Designing a nanobody against a DUF503 domain-containing protein

The target, a DUF503 domain-containing protein from Actinomycetota: MTRQAVAAVGCPVVAESRRGWRRHPASPRRGQRAYSPAPESTNDRRERFNGDVATGFIGIYSFELLFPESHSLKEKRMHLRSVKAQLTRRVACSIAEVDHHEVWQRTRLTLACVTREAGEAHRLLDEAERWLAGQDFDLIAHERDLVTLDD

The starting nanobody, numbered sequentially rather than by an antibody scheme: QVQLQESGGGLVQPGGSLRLSCAASGFTISHGSMGWFRQAPGKEREFVAASLGAAGITNYADSVKGRFTISTDNAKNTVYLQMNSLNSGDTAVYYCAASERIRRYMTKPSDYDYWGQGTQVTVSS

Here is the predicted structure of the unmutated complex.
Amino acid sequence: MTRQAVAAVGCPVVAESRRGWRRHPASPRRGQRAYSPAPESTNDRRERFNGDVATGFIGIYSFELLFPESHSLKEKRMHLRSVKAQLTRRVACSIAEVDHHEVWQRTRLTLACVTREAGEAHRLLDEAERWLAGQDFDLIAHERDLVTLDD
Amino acid sequence: QVQLQESGGGLVQPGGSLRLSCAASGFTISHGSMGWFRQAPGKEREFVAASLGAAGITNYADSVKGRFTISTDNAKNTVYLQMNSLNSGDTAVYYCAASERIRRYMTKPSDYDYWGQGTQVTVSS
């Protein structure tokens, strides 16, 4: 039984899937062919049901920002709102503050984006990093990952 | 502990090429900033090139643009400096540097927290 549709991003809904998230190899070969969807055939129902269905990729980027000029949580939240709006617009991601909520000059954000191909996820994460690295605040403690569902 | 080990320096004729390597341990090079600096006798340490994060962002000093290329191999956790068209003004000790911070520019020695021991590059006149 195939449960591709229940493998929702960030949520292990069920399926027959006891499938967990797993890391994509850290150095994709640019040969995104391994993850390109196969063409479908109207007469080949078994290919569609037997796990030939691509399940996409989740690009994950977690990082901390330092705002040395912030002198209150209110000032940090203004910076944070701007950063979240910019990243959401540029890379079409979901993003949340996940730590340092009570610290005036520091935040930890995690964003996730869902893509059809691994190369696309890398490009979106690169765009996020490029925008962050061009700003006057510090980007530190950052981690990137690319995850897929196990078949 | 973070350790940076440069290699690849040596004697080269004008117009020649060298490739420097900096192997990092205790520090993942794509998680921060990697820089190359150089210091000639009697001069201050000067910026040469930087690689910022994982997104392919690079900066170069004007004196080396077009002749030097910084690159990374994340699987080997190593940063490289390809130096072409060398001239006597390139003679210096070259230092690899690292920082956990990624910020616009990263061109000053004070931006970096970790330093290698340096490798000598000599362009014979």
């Amino acid at each position: 039984m195939t449960r591709q549709a229940v493998a929702a991003v960030g949520c292990p809904v069920v399926a027959e899937s006891r499938r967990g998230w797993r890391r994509h190899p850290a150095s994709p070969r640019r040969g995104q062919r391994a993850y390109s969807p196969a063409p479908e055939s109207t007469n080949d129902r078994r290919e569609r049901f037997n796990g030939d269905v691509a399940t996409g990729f989740i690009g994950i980027y977690s990082f901390e920002l330092l705002f040395p000029e912030s002198h209150s949580l209110k000032e940090k939240r203004m910076h944070l709102r701007s950063v979240k709006a910019q990243l959401t617009r540029r890379v079409a991601c979901s993003i949340a503050e996940v730590d340092h909520h009570e610290v005036w000059q520091r935040t930890r954000l995690t964003l996730a984006c869902v893509t059809r191909e691994a190369g696309e996820a890398h490009r979106l994460l690169d765009e996020a990093e490029r925008w962050l690295a061009g700003q006057d605040f510090d980007l530190i403690a950052h981690e990137r990952d690319l995850v897929t569902l196990d078949d | 502990q973070v350790q940076l080990q440069e290699s690849g320096g040596g004697l080269v004729q004008p117009g020649g090429s060298l490739r420097l390597s900096c192997a990092a341990s205790g520090f993942t090079i794509s998680h921060g900033s990697m820089g190359w600096f150089r210091q000639a006798p009697g001069k201050e340490r000067e910026f040469v090139a930087a690689s910022l994060g994982a997104a392919g962002i690079t900066n170069y000093a004007d004196s080396v643009k077009g002749r030097f290329t910084i690159s990374t191999d994340n699987a080997k956790n190593t940063v490289y400096l390809q130096m072409n068209s060398l001239n006597s003004g390139d003679t210096a000790v070259y230092y690899c540097a690292a920082s956990e911070r990624i910020r616009r520019y990263m061109t000053k020695p004070s931006d970096y927290d970790y330093w290698g021991q340096g490798t000598q590059v000599t362009v014979s006149s």

Nothing here is measured: all structures and binding effects are computational predictions.

1. Q: What happens when the nanobody receives H31I in CDR1 and I57K in CDR2? A: The pair is predicted to improve binding, and this design becomes the parent for the next round. Position 31 keeps its hydrogen bond to target H142, which needs only the backbone. Whereas I57 rests against target R130, the long, flexible K57 reaches A133 and G134 on the same helix. Nanobody R103 also gains a hydrogen bond to the backbone of target D136. Neither mutation can be credited alone.

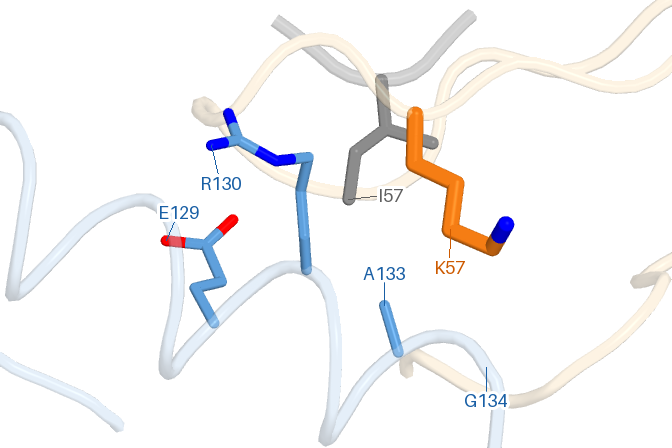
I57K near target E129, R130, A133 and G134, with the old side chain gray, the new one orange and target residues blue. The close-ups each come from a single predicted structure, whose polar contacts are dashed; the description keeps to bonds found in a majority of the models.

2. Q: How do I31L in CDR1 and A55D in CDR2 fare? A: They are predicted to impair binding severely, so the parent stays. The variant cannot be placed reliably on the target. In the parent, A55 nestles against target D126, E129 and R130, and its backbone hydrogen-bonds to the last two. An aspartate here may be repelled by the acidic D126 and E129.

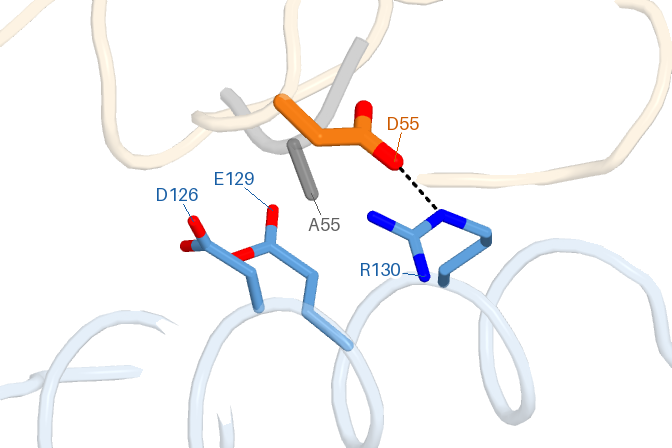
A55D beside target D126, E129 and R130.

3. Q: What about G32S in CDR1 with A55I? A: This combination is predicted to be very harmful and is discarded. No trustworthy binding mode emerges. G32 only grazes target H142, but glycine may allow a loop shape that serine disfavors. Branched isoleucine could also fit poorly where A55 holds its backbone close to the target helix.

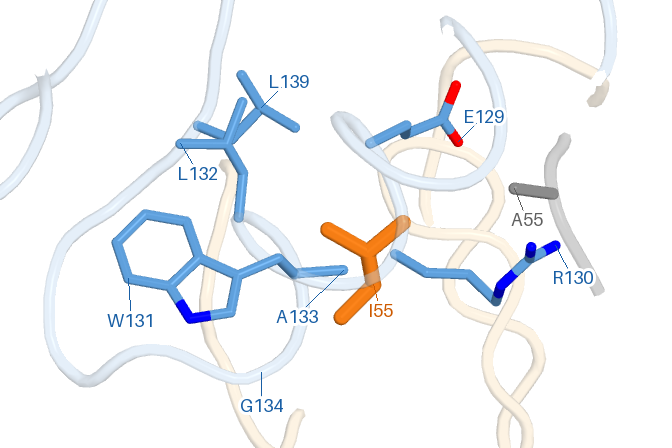
A55I near target E129, R130 and A133, with the variant laid onto the parent's pose.

4. Q: What follows from T28L in CDR1 and R101F in CDR3? A: Binding is predicted to be greatly impaired, and the parent is kept. The variant's position on the target is uncertain. T28 has no lasting target contact, while R101 lies across target D138 and I140. Arginine offers positive charge for the first and a hydrocarbon stem for the second; phenylalanine may suit only I140.

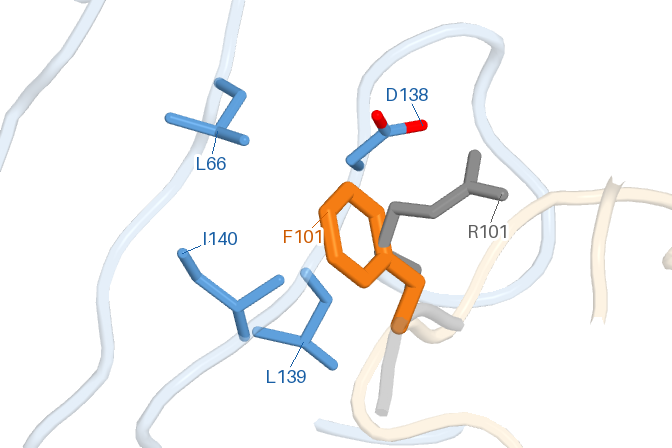
R101F beside target D138, L139 and I140.

5. Q: And if G32L is paired with E100D in CDR3? A: The predicted effect is very harmful, so both are dropped. No dependable complex is modelled. In the parent, G32 just brushes target H142, and E100 does the same to target L139 and I140. Such faint contacts do not explain the result, though adding a side chain or shortening an acid could disturb the loops themselves.

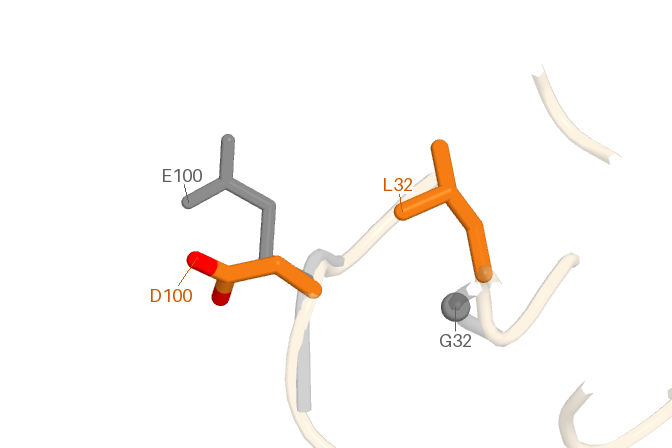
E100D and G32L, with the variant laid onto the parent's pose and no target residue close enough to draw.

6. Q: What do Y105G and T107S, both in CDR3, do? A: They are predicted to improve binding greatly, and the new parent carries them along with H31I and I57K. Neither position touches the target consistently, before or after. Elsewhere, nanobody S30 gains a backbone hydrogen bond to target H142, and nanobody R104 stops leaning on target Q135. Smaller side chains may let CDR3 settle more favorably, but the contacts hardly account for so large a change.

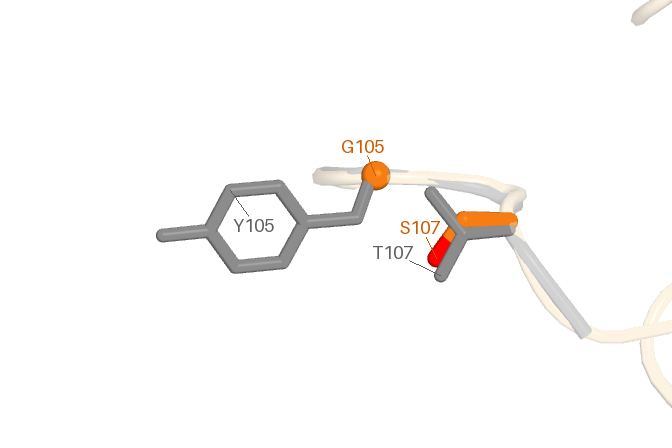
Y105G and T107S, with the old nanobody laid onto the new pose and no target residue close enough to draw.

7. Q: How does the design respond to I31Y in CDR1 and I102T in CDR3? A: The pair is predicted to be harmful and is not kept. Y31 preserves the backbone bond to target H142. T102 retains I102's contacts with target A133 and L139, including the backbone pairing with L139, but no longer reaches H142; a smaller, polar side chain probably fills this spot less well. Nanobody S30 loses its bond to H142, while nanobody L52 and R104 gain contact with target A133 and Q135, respectively.

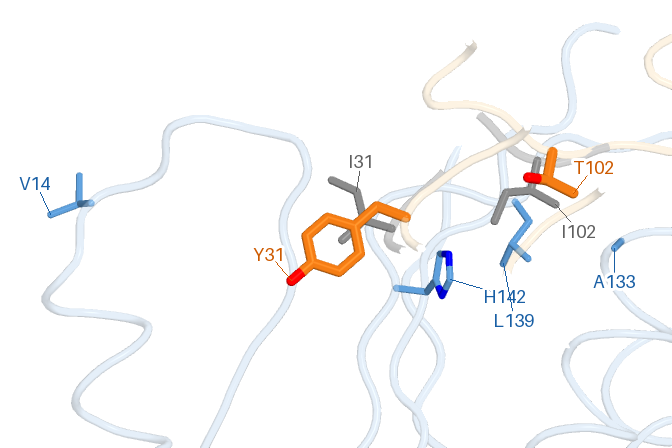
I102T and I31Y among target V14, A133, L139 and H142.

8. Q: What comes of I31L together with L52G in CDR2? A: These mutations are predicted to impair binding, leaving the parent in place. L31 still bonds to target H142, but G52 gives up leucine's light touch on target E129 and A133. Nanobody A55 loses its packing against E129 and its bond to target R130, and nanobody S30 lets go of H142. L52 may therefore help position CDR2.

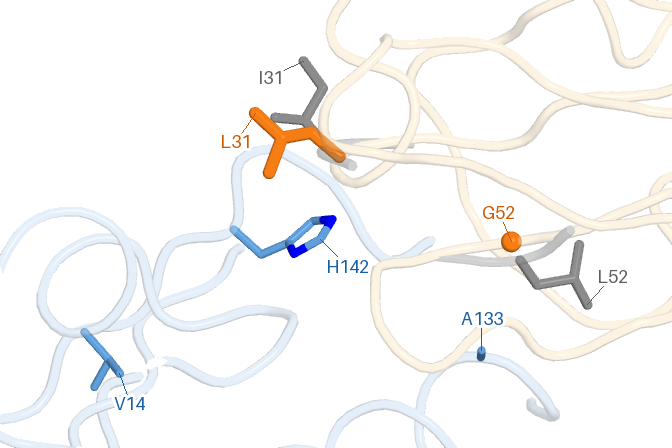
I31L and L52G near target V14, A133 and H142.

9. Q: What is the effect of G53A in CDR2 with I102V? A: Predicted binding is sharply impaired, and the parent stands. The variant finds no convincing placement. G53 skims target E129, and its turn may not accommodate even a methyl group. Valine, being shorter than isoleucine, may also cover less of target A133, L139 and H142.

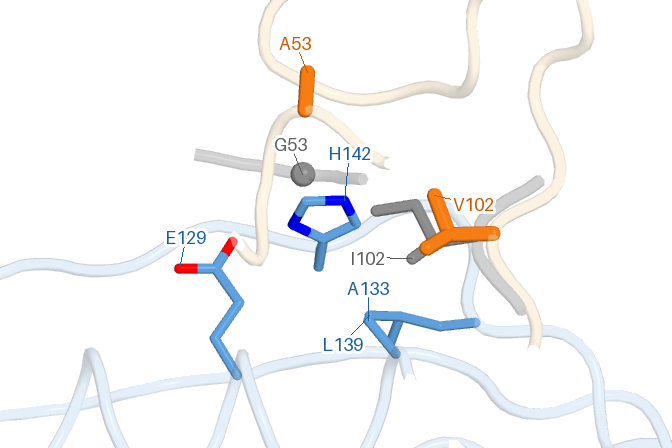
I102V and G53A near target E129, A133, L139 and H142.

10. Q: How do A55L and E100F work out? A: Together they are predicted to be highly harmful and are set aside. How the variant would sit is unresolved. Leucine brings greasy bulk to where A55 meets target D126 and E129. Phenylalanine puts a large ring where E100 only grazes target A8, L139 and I140. Either could disrupt the fit.

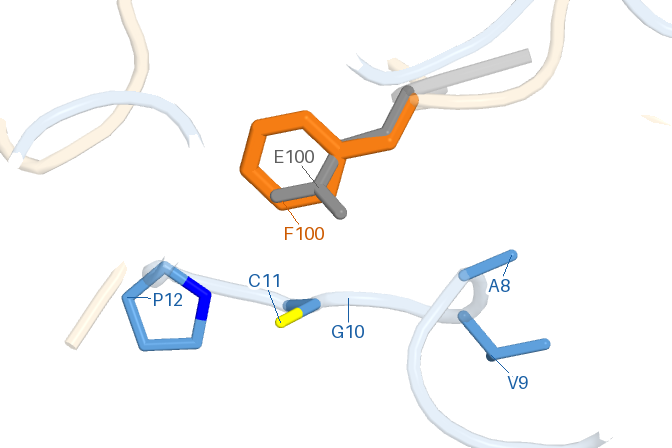
E100F near target A8, V9, G10, C11 and P12, with the variant laid onto the parent's pose.

11. Q: What happens with S30T in CDR1 and R103F in CDR3? A: The mutations are predicted to impair binding heavily, so the parent remains. No credible arrangement is found. Parent R103 forms a salt bridge with target D138 and hydrogen-bonds to the backbone of target D136, and a phenyl ring can do neither. That is a plausible cause, although branching at position 30 might also disturb its backbone bond to target H142.

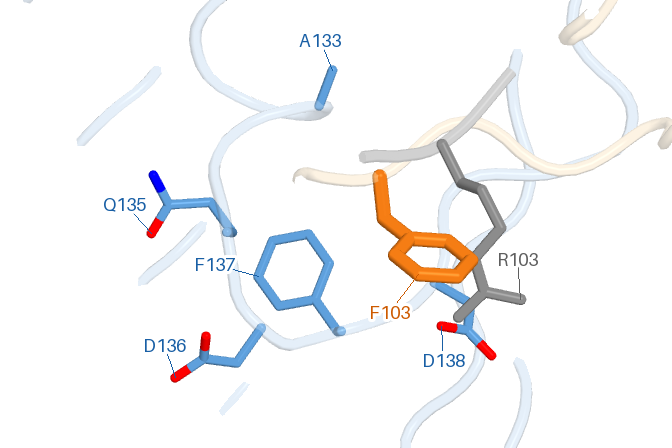
R103F beside target Q135, D136, F137 and D138.

12. Q: What about I31L combined with G53Y? A: The prediction is a very harmful change, and neither mutation is retained. The complex cannot be modelled with confidence. Since L31 keeps its bond to target H142 in round 8, suspicion falls more on G53Y. As with alanine, a side chain may be unwelcome in this turn beside target E129.

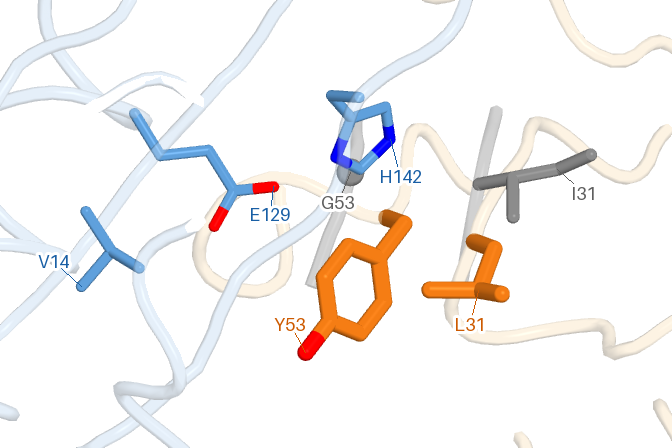
G53Y and I31L near target V14, E129 and H142.

13. Q: How do A55Y and R101V compare with the parent? A: They are predicted to be harmful and are not carried forward. Y55 touches target E129, but alanine's contact with target D126 and its backbone bonds to target E129 and R130 disappear, suggesting a poorer seat on the helix. V101 still meets target D138 and I140, without a complementary charge. Also lost are the links from nanobody S30, K57 and R103 to target H142, R130 and the D136 backbone, respectively.

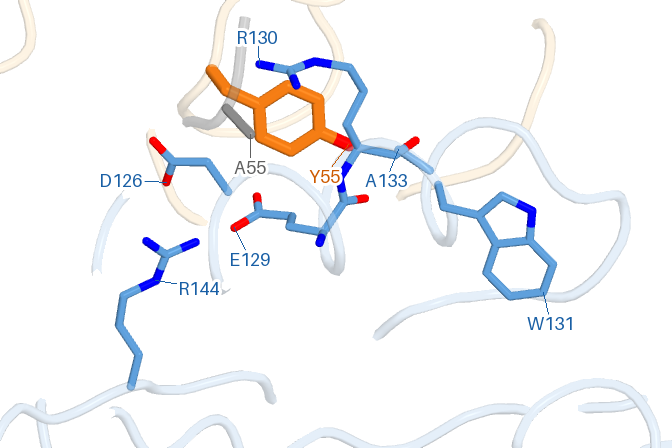
A55Y beside target D126, E129, R130 and R144.

14. Q: What if the CDR3 neighbors both become leucine, through I102L and R103L? A: A severe impairment of binding is predicted, and the parent is unchanged. The variant's docking is unreliable. I102L preserves hydrophobic character but alters the shape facing target A133, L139 and H142. R103L, like R103F, removes the charge that pairs with target D138, making it the likelier cause.

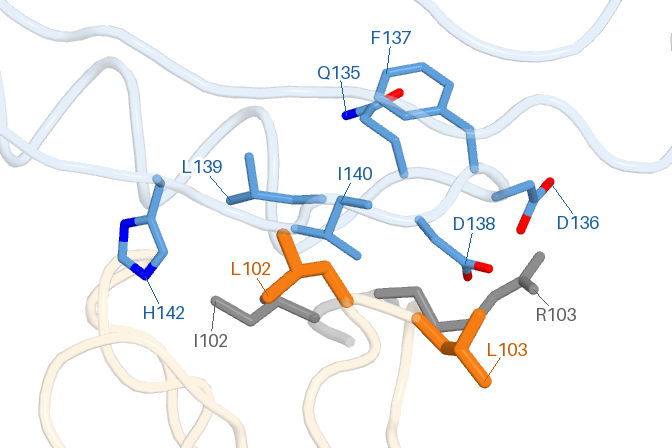
I102L and R103L near target D136, D138, L139 and H142, with the variant laid onto the parent's pose.

15. Q: What results from L52G with I102L? A: This pair is predicted to impair binding and is rejected. L102 keeps isoleucine's contacts with target A133, L139 and H142, including the backbone pairing. G52 has no steady contact, nanobody A55 slips from target D126 and E129, and nanobody S30 loses its bond to H142. The resemblance to round 8 suggests again that L52 supports CDR2.

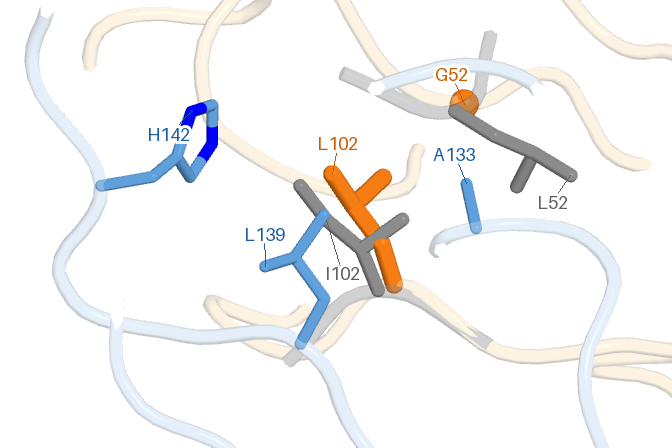
I102L and L52G near target A133, L139 and H142.

The best design comes from round 6 and carries H31I, I57K, Y105G and T107S. It is predicted to bind far better than the start, with moderate confidence in the modelled interface.

Its sequence is: QVQLQESGGGLVQPGGSLRLSCAASGFTISIGSMGWFRQAPGKEREFVAASLGAAGKTNYADSVKGRFTISTDNAKNTVYLQMNSLNSGDTAVYYCAASERIRRGMSKPSDYDYWGQGTQVTVSS

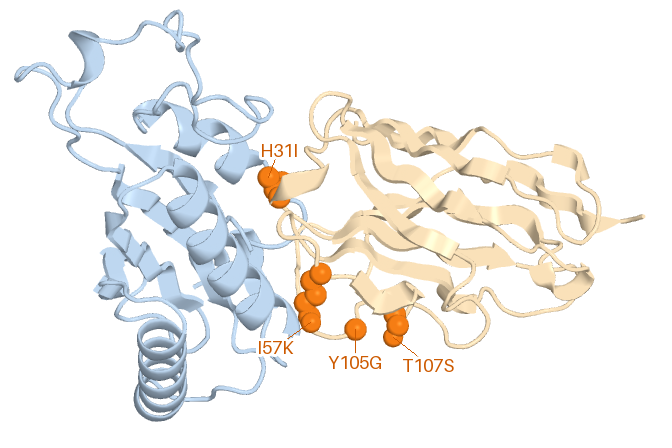
The final complex, with the target pale blue, the nanobody pale orange and side chains that differ from the start as orange spheres.

What does this target want? Because mutations come in pairs, preferences at single positions are inferences. The predictions favor a CDR3 with a sizeable hydrophobic side chain at 102, covering target A133, L139 and H142 while its backbone pairs with L139. Arginines flank it: nanobody R101 lies over target D138 and I140, and nanobody R103 and R104 form salt bridges with target D138 and D136, respectively. R104 also bonds backbone to backbone with target A133 and Q135. Nearby, the small pair G105 and S107 is favored.

In CDR2, the predictions favor alanines at 54 and 55, whose backbones bond to the target helix around E129 and R130, with leucine at 52 and lysine at 57. CDR1 holds target H142 through the backbones of S30 and I31. The changes to avoid, on these predictions, are bulk or negative charge at nanobody position 55, side chains at glycines 32 and 53, replacing E100, shrinking L52 or I102, and trading R101 or R103 for hydrophobic residues.